Mutating a nanobody against ribosomal protein L17

The target was 50S ribosomal protein L17 from Candidatus Berkelbacteria: MYRVVRALSDFQQTELRSQLTSLVLYEAVTTTSAKARNLVPFSNRFFNTIRNKDLGAKKVAHSTLLDKKAIAKVFEEILPRYKDSETTFVRSLKVANRKGDNAPQTMVALIAPLKVESPKAVEAKEAAKPKAAKPSKKTS

The starting binder was a 114-residue nanobody: QVQLVESGGGLVQAEGSLRLSCLVSGDTDHYFSMGWYRQAPGKQREFVARIYALGDLLYADSVRGRFTISKDNSKKTLYLQMGSLQPEDTAVYYCRLNTMDYYWGQGTQVTVSS

This is the structural model for those sequences.
């Protein structure tokens, strides 16, 4: 079930897409509680819309997500985690208010699936970019 | 920009226990979902356990009931408590941050003798 605030402005829609893109890439995002109210239903609707991975789903993903890596991740890694019976992909939790302006903050995150995460998606990523991580020598 | 450092591996007798740690350094705003993987010699890397941002836990069938994943956000540290260890648990254990980035640690060797 989804609920989207009606009459969103172009700015609000663009911001929602940016937050969804971050949610796909990082699997969690913290935002103001007011923005989270829109993000949760938007995200669940998006994941349900694209879950069948057909041509229409790929078109929707390309028009919604702002990053090619997010498009790849959602089809190759996120959607395979969930059975067809699982129609809720995200939920939210209030967190501590933002210190600067004391704004109410909410974390929106992917929920755990009922099945084991696919090892194929993990293995495909292990060889791709070793230089992007600087793991040796730098200890904190 | 992100580094993962595993520790706590070693040699242990069967039925023994170990606790692995993974320290995350760098930008932490994006490190809410993390997991443990392992790779035995000559085998593909396999999933062990995952903790999701909101606290949900997922385990591979082979370790359920014996291993416990946990996280201490204040220390930016992921843990894997391993109990009832068997020789088939022998592997290099890796910490992973669940993003599209390829952040894996160097791994920590766990060797279980019979």
């Amino acid at each position: 079930m989804y609920r989207v605030v009606r009459a969103l402005s172009d700015f609000q829609q663009t911001e929602l897409r940016s937050q969804l893109t971050s949610l796909v890439l990082y699997e969690a995002v913290t935002t103001t509680s007011a923005k989270a109210r829109n993000l949760v239903p938007f995200s669940n609707r998006f994941f349900n819309t694209i879950r069948n991975k057909d041509l229409g789903a790929k078109k929707v993903a390309h028009s919604t997500l702002l990053d090619k890596k997010a498009i790849a991740k959602v089809f190759e890694e996120i959607l395979p985690r969930y059975k067809d019976s699982e129609t809720t992909f995200v939920r939210s939790l209030k967190v501590a208010n933002r210190k600067g302006d004391n704004a109410p903050q909410t974390m929106v995150a992917l929920i755990a699936p009922l099945k084991v995460e696919s090892p194929k998606a993990v293995e495909a990523k292990e060889a791709a970019k070793p230089k992007a991580a600087k793991p040796s020598k730098k200890t904190s | 920009q992100v580094q993962l450092v595993e520790s706590g591996g070693g040699l242990v007798q069967a039925e023994g226990s170990l606790r692995l740690s993974c320290l995350v350094s760098g930008d932490t705003d994006h490190y809410f979902s993390m997991g443990w993987y392992r790779q035995a010699p000559g085998k593909q890397r396999e999933f062990v356990a995952r903790i999701y941002a909101l606290g949900d836990l997922l385990y591979a069938d082979s370790v359920r009931g014996r291993f416990t994943i946990s996280k201490d956000n204040s220390k930016k540290t992921l843990y894997l408590q391993m109990g009832s260890l068997q020789p088939e648990d022998t592997a290099v254990y890796y910490c992973r941050l669940n993003t599209m980035d390829y952040y894996w640690g160097q791994g920590t060797q766990v060797t279980v003798s019979s």

The site on the target spanned helical residues such as Tyr26, Lys69, Lys73 and Glu77, a strand surface including Arg91, Leu93, Met107 and Ala109, and loops at Glu27 and Ile111 to Pro113. Numbering runs sequentially along each chain and follows no antibody scheme. Every structure and binding outcome here was predicted by computer, not measured. Each mutant was built on the baseline, the best design up to that point, and compared with it.

The first mutant, M100L, changed a CDR3 methionine that rested against the target's Leu25, Lys69 and Lys73. It was predicted to neither help nor hurt binding, and the baseline stayed. Leucine kept only the Lys69 contact, suggesting that methionine's wider reach counted for little.

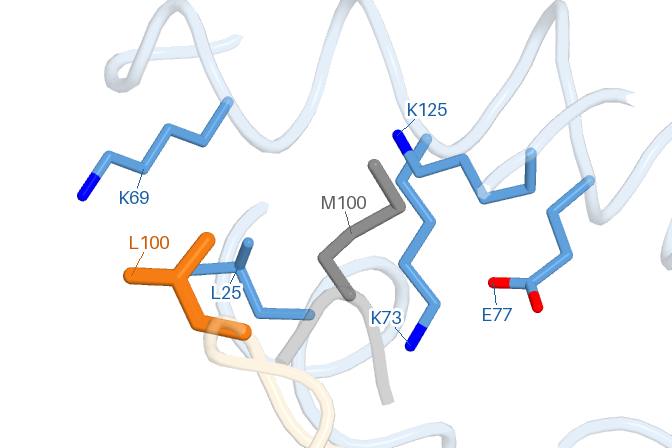
M100L near the target's Leu25, Lys69 and Lys73, with the old side chain gray, the new one orange and target residues blue. Dashes in these pictures mark polar contacts in a single prediction; the text follows the consensus of the predictions, so the two can differ.

L58E replaced a CDR2 leucine lying against the target's Pro113, Lys115 and Val116. This mutant showed a large gain in predicted affinity and became the baseline. Glutamate touched only Pro113, but the pose shifted: the binder's Arg50 met the target's Arg81, while its Tyr52 hydrogen-bonded to Arg81 and reached Leu110. The benefit probably came from this reseating, since the glutamate formed no salt bridge itself.

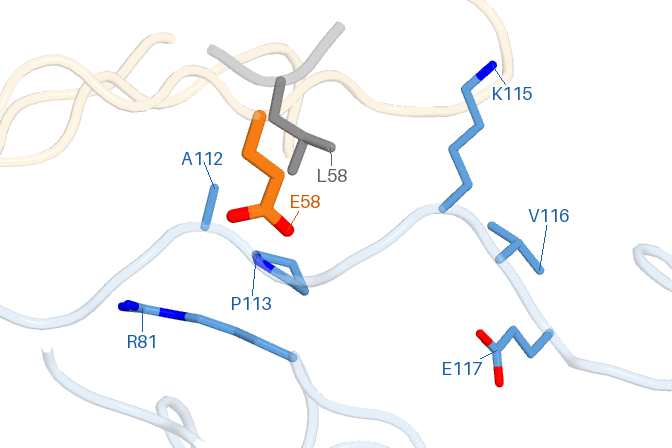
L58E with the target's Arg81, Pro113, Lys115 and Val116.

In CDR3, R96L swapped out an arginine that formed a salt bridge with the target's Glu77. On its own, it appeared to strongly disfavor modelled binding and was dropped. The mutant could not be placed reliably on the target. Leucine cannot pair with a carboxylate, so the missing bridge is a plausible cause.

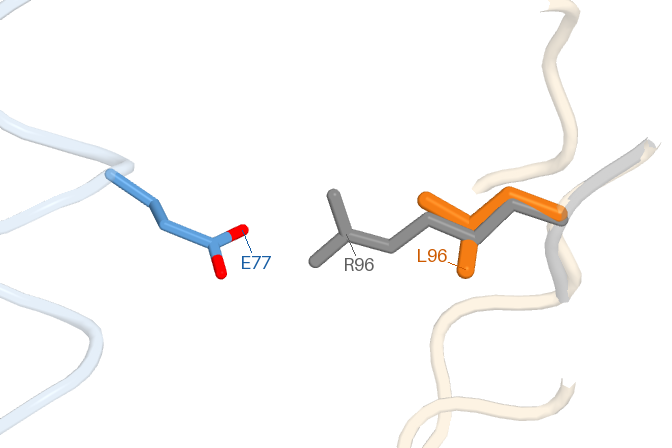
R96L laid onto the baseline pose, beside the target's Glu77.

L54A shortened a CDR2 leucine that nestled among the target's Arg91, Ser92, Leu93, Met107 and Ala109, its backbone hydrogen-bonded to Arg91. The predicted verdict was much worse binding, and leucine stayed. No trustworthy binding arrangement emerged. Alanine has the same backbone, so the likely loss was the nonpolar bulk covering these strands.

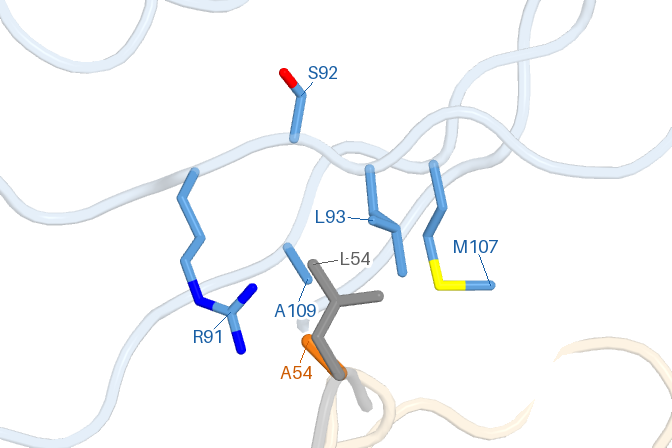
L54A laid onto the baseline pose, with the target's Arg91, Leu93, Met107 and Ala109.

M100R returned to the binder's Met100, which in the shifted pose touched the target's Leu25 and Tyr26. The mutation helped predicted binding and was carried forward. Arginine lay against Leu25 and Lys69 and formed a salt bridge with the target's Asp67. That polar link, which leucine could not offer, apparently outweighed the nearby positive charge of Lys69.

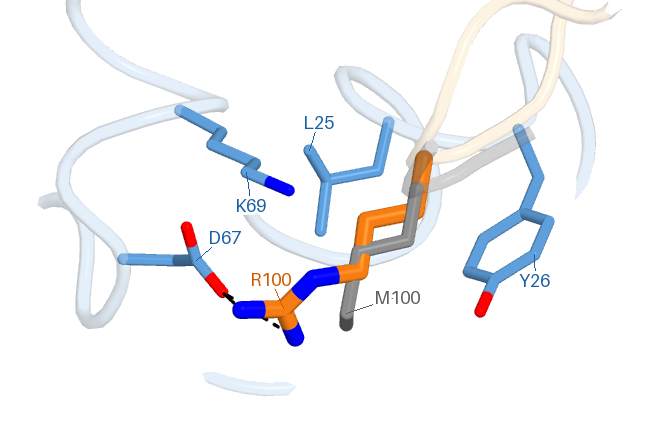
M100R with the target's Leu25, Tyr26, Asp67 and Lys69.

Y52V altered a CDR2 tyrosine that hydrogen-bonded to the target's Arg81 and lay along Leu110 to Pro113. Against the baseline, it showed a large loss of predicted affinity and was discarded. Valine reached only Ile111 and Ala112, and the binder's Leu54 and Asp56 lost backbone-mediated hydrogen bonds to the target. The ring seemed to help seat its neighbors as well as itself.

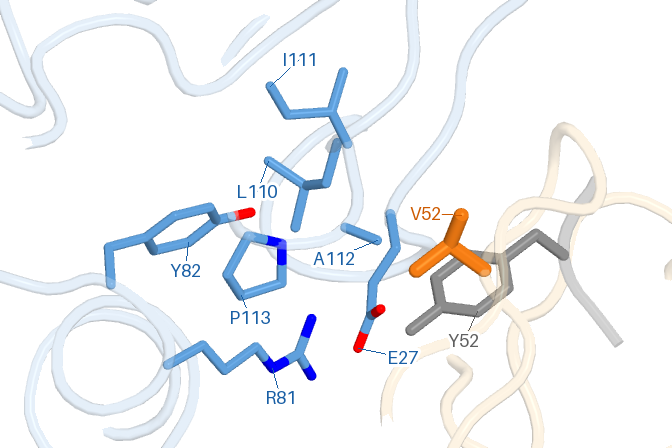
Y52V with the target's Arg81 and Leu110 to Pro113.

R50N replaced a CDR2 arginine that bridged to the target's Glu77 while pressing against the like-charged Arg81. By itself it appeared neutral for predicted binding, so the baseline held. Asparagine found no lasting partner, and the binder's Tyr52 lost its hydrogen bond to Arg81. Relief from repulsion may have offset these losses.

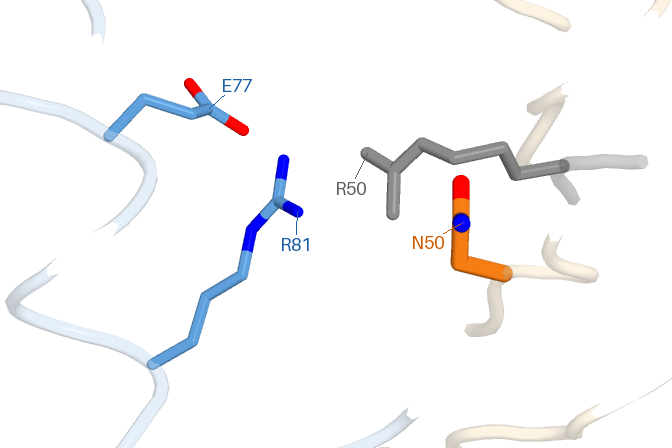
R50N with the target's Glu77 and Arg81.

D56I changed a CDR2 aspartate that formed a salt bridge with the target's Arg91 and a hydrogen bond to the backbone of Ala112. Modelled binding worsened sharply, and the mutation was set aside. The prediction gave no dependable placement for the binder. Isoleucine's side chain can make neither polar interaction, which probably explains the drop.

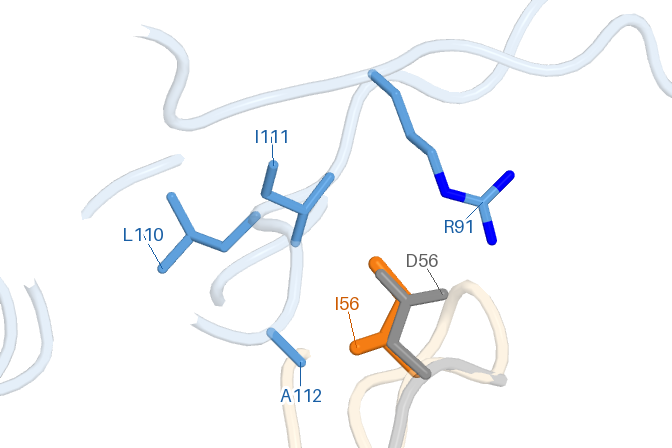
D56I laid onto the baseline pose, with the target's Arg91 and Ala112.

Y52S put serine in place of the binder's tyrosine spanning the target's Arg81 and Leu110 to Pro113. It hurt predicted binding badly and was not kept. Serine only grazed Leu110, the pose moved, and the binder's Leu54 again lost its hydrogen bond to Arg91. Fresh contacts from the binder's Phe32 and Tyr102 did not compensate, and a hydroxyl without the ring was apparently insufficient.

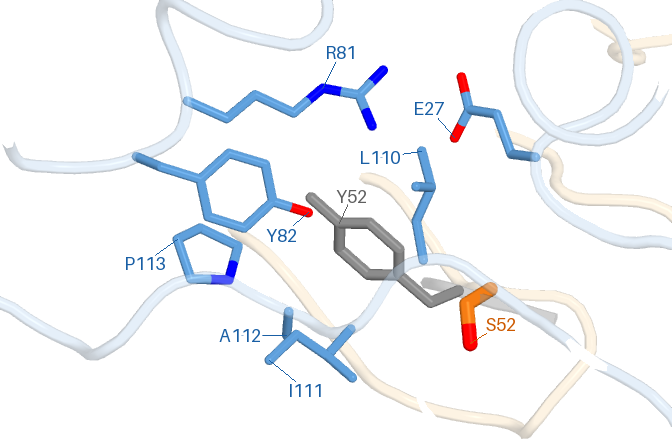
Y52S with the target's Arg81 and Leu110 to Pro113.

The next mutant was Y31P+F32Y+S33T+T99S. In CDR1, Tyr31 touched the target's Met107, Phe32 had no stable partner and Ser33 hydrogen-bonded to Glu27, while CDR3's Thr99 leaned on the target's Tyr26. The combination showed a gain in predicted affinity and became the baseline. Pro31 and Thr33 kept the old contacts, Tyr32 brushed Tyr26, and Ser99's backbone hydrogen-bonded to the target's Lys73. The binder's His30 also gained a hydrogen bond to the Ala28 backbone, and its Asn98 one to Glu27. A richer polar network may explain the gain, but no single mutation can take the credit.

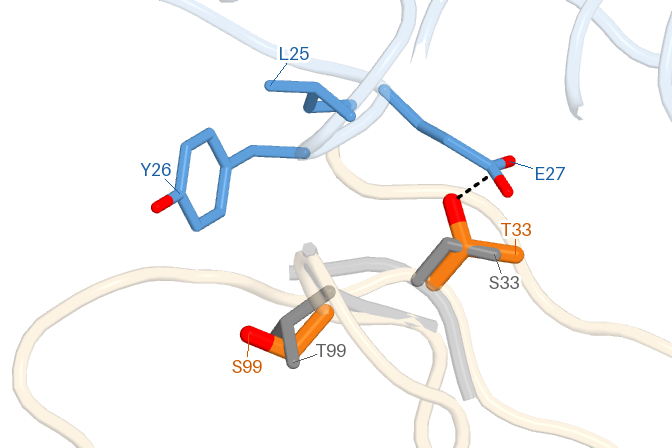
T99S and S33T with the target's Leu25, Tyr26 and Glu27.

P31V+E58R+D101Y+Y102P touched all three CDRs. The binder's Pro31 had contacted Met107, its Glu58 had contacted Pro113, its Asp101 had bridged to Lys69, and its Tyr102 had lain against Lys73 and Glu77. Together, the mutations appeared to strongly disfavor modelled binding and were dropped. The pose shifted, Val31 and Pro102 had no persistent contacts, and Tyr101 touched Lys69 without the charge pairing. Arg58 hydrogen-bonded to the Pro113 backbone, but the binder's His30 lost Ala28 and its Arg50 lost the bridge to Glu77. The blame cannot be pinned on any one change.

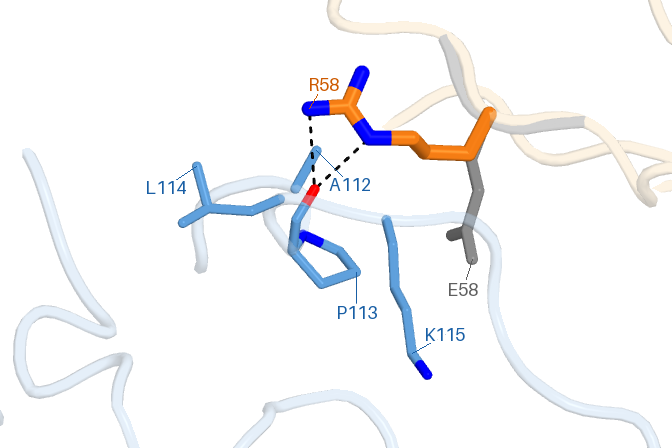
E58R with the target's Ala112 to Lys115, the old binder laid onto the new pose.

D56E lengthened the binder's aspartate that held the target's Arg91 and Ala112. Predicted binding was steady, and aspartate stayed. Glutamate preserved both polar interactions and touched Ile111, although the binder's Leu54 lost its hydrogen bond to Arg91. Set beside the isoleucine result, this suggested that the carboxylate mattered more than its exact reach.

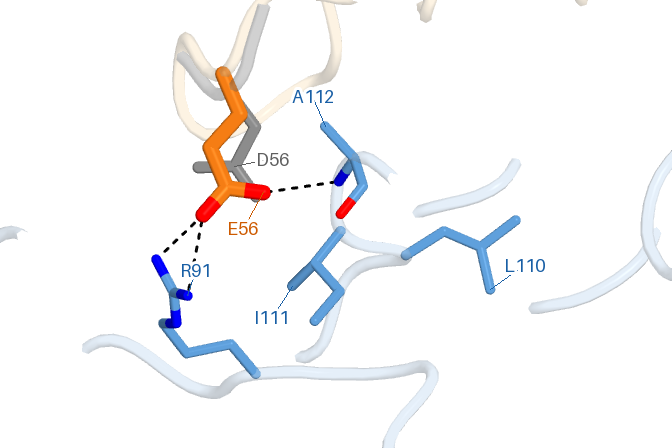
D56E with the target's Arg91, Ile111 and Ala112.

R100Y replaced the binder's arginine that bridged to Asp67 and lay against the target's Tyr26 and Lys69. It neither helped nor hurt predicted binding, leaving the baseline in place. Tyrosine hydrogen-bonded to Asp67, touched Leu25, Tyr26 and Lys69, and bonded to Lys73 through its backbone, while the binder's His30 lost its hydrogen bond to Ala28. A long side chain donating a hydrogen bond to Asp67 seemed to suffice, charged or not.

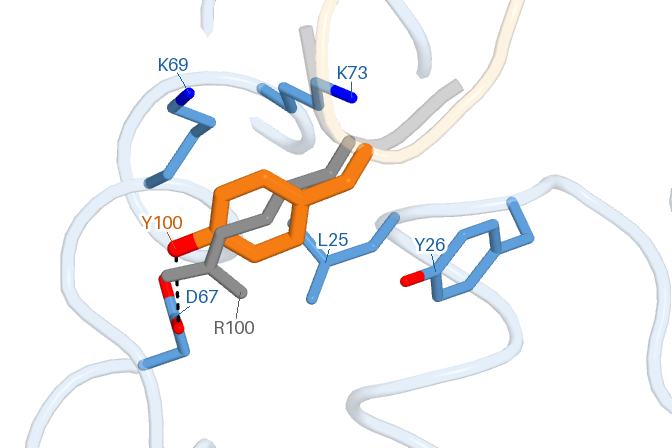
R100Y with the target's Leu25, Tyr26, Asp67, Lys69 and Lys73.

Y32Q changed the CDR1 tyrosine that just skimmed the target's Tyr26. The mutant showed essentially no change in predicted affinity and was not adopted. Glutamine made no consistent contact, and the binder's His30 let go of Ala28, so neither interaction seemed essential.

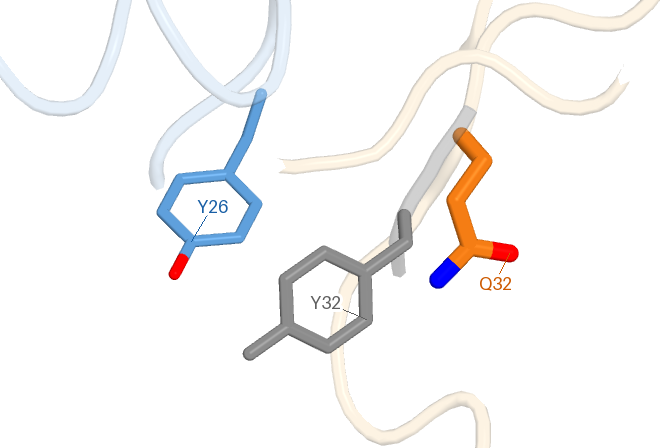
Y32Q beside the target's Tyr26.

Y52N revisited the binder's Tyr52, now resting on the target's Arg81 and Leu110 to Pro113 without a hydrogen bond. Taken alone, it appeared to strongly disfavor predicted binding, and tyrosine stayed. Asparagine hydrogen-bonded to the Leu110 backbone, but the binder's Leu54 and Asp56 lost their hydrogen bonds to Arg91 and Ala112, respectively. With valine, serine and asparagine all falling short, the common deficit was probably the ring's broad surface.

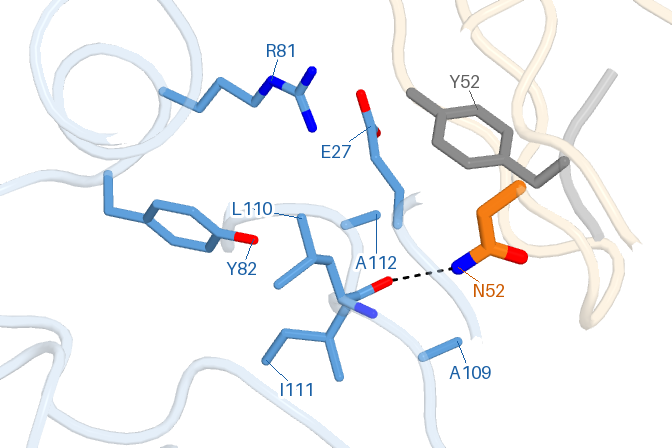
Y52N with the target's Arg81, Leu110, Ile111 and Ala112.

The best design overall carried Y31P+F32Y+S33T+L58E+T99S+M100R. It had a confidently modelled interface and was predicted to bind far better than the starting nanobody: QVQLVESGGGLVQAEGSLRLSCLVSGDTDHPYTMGWYRQAPGKQREFVARIYALGDLEYADSVRGRFTISKDNSKKTLYLQMGSLQPEDTAVYYCRLNSRDYYWGQGTQVTVSS

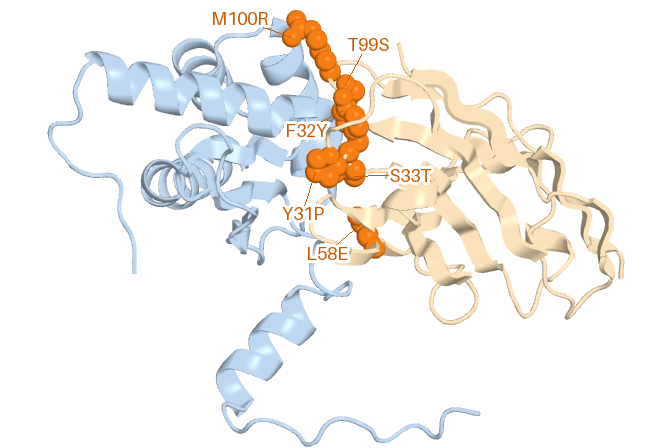
The final complex, with the target pale blue, the binder pale orange and the side chains that differ from the start as orange spheres.

For this target, the predictions favored an interface anchored by CDR2: a large ring at binder position 52 across Arg81 and Leu110 to Pro113, a bulky nonpolar residue such as leucine at 54 against the strands, and either acidic residue at 56 facing Arg91. Glutamate at 58 was strongly preferred to leucine, apparently through its effect on the pose. In CDR3, they favored arginine at 96 for the target's Glu77, and arginine or tyrosine at 100 for its Asp67. Pro31, Tyr32, Thr33 and Ser99 in the binder were supported only as a group, and positions 32 and 50 each tolerated a polar amide. The changes to avoid, on this computed evidence, were shrinking the side chains at 52 or 54, trading the charges at 56 or 96 for hydrocarbon, and the combination P31V+E58R+D101Y+Y102P.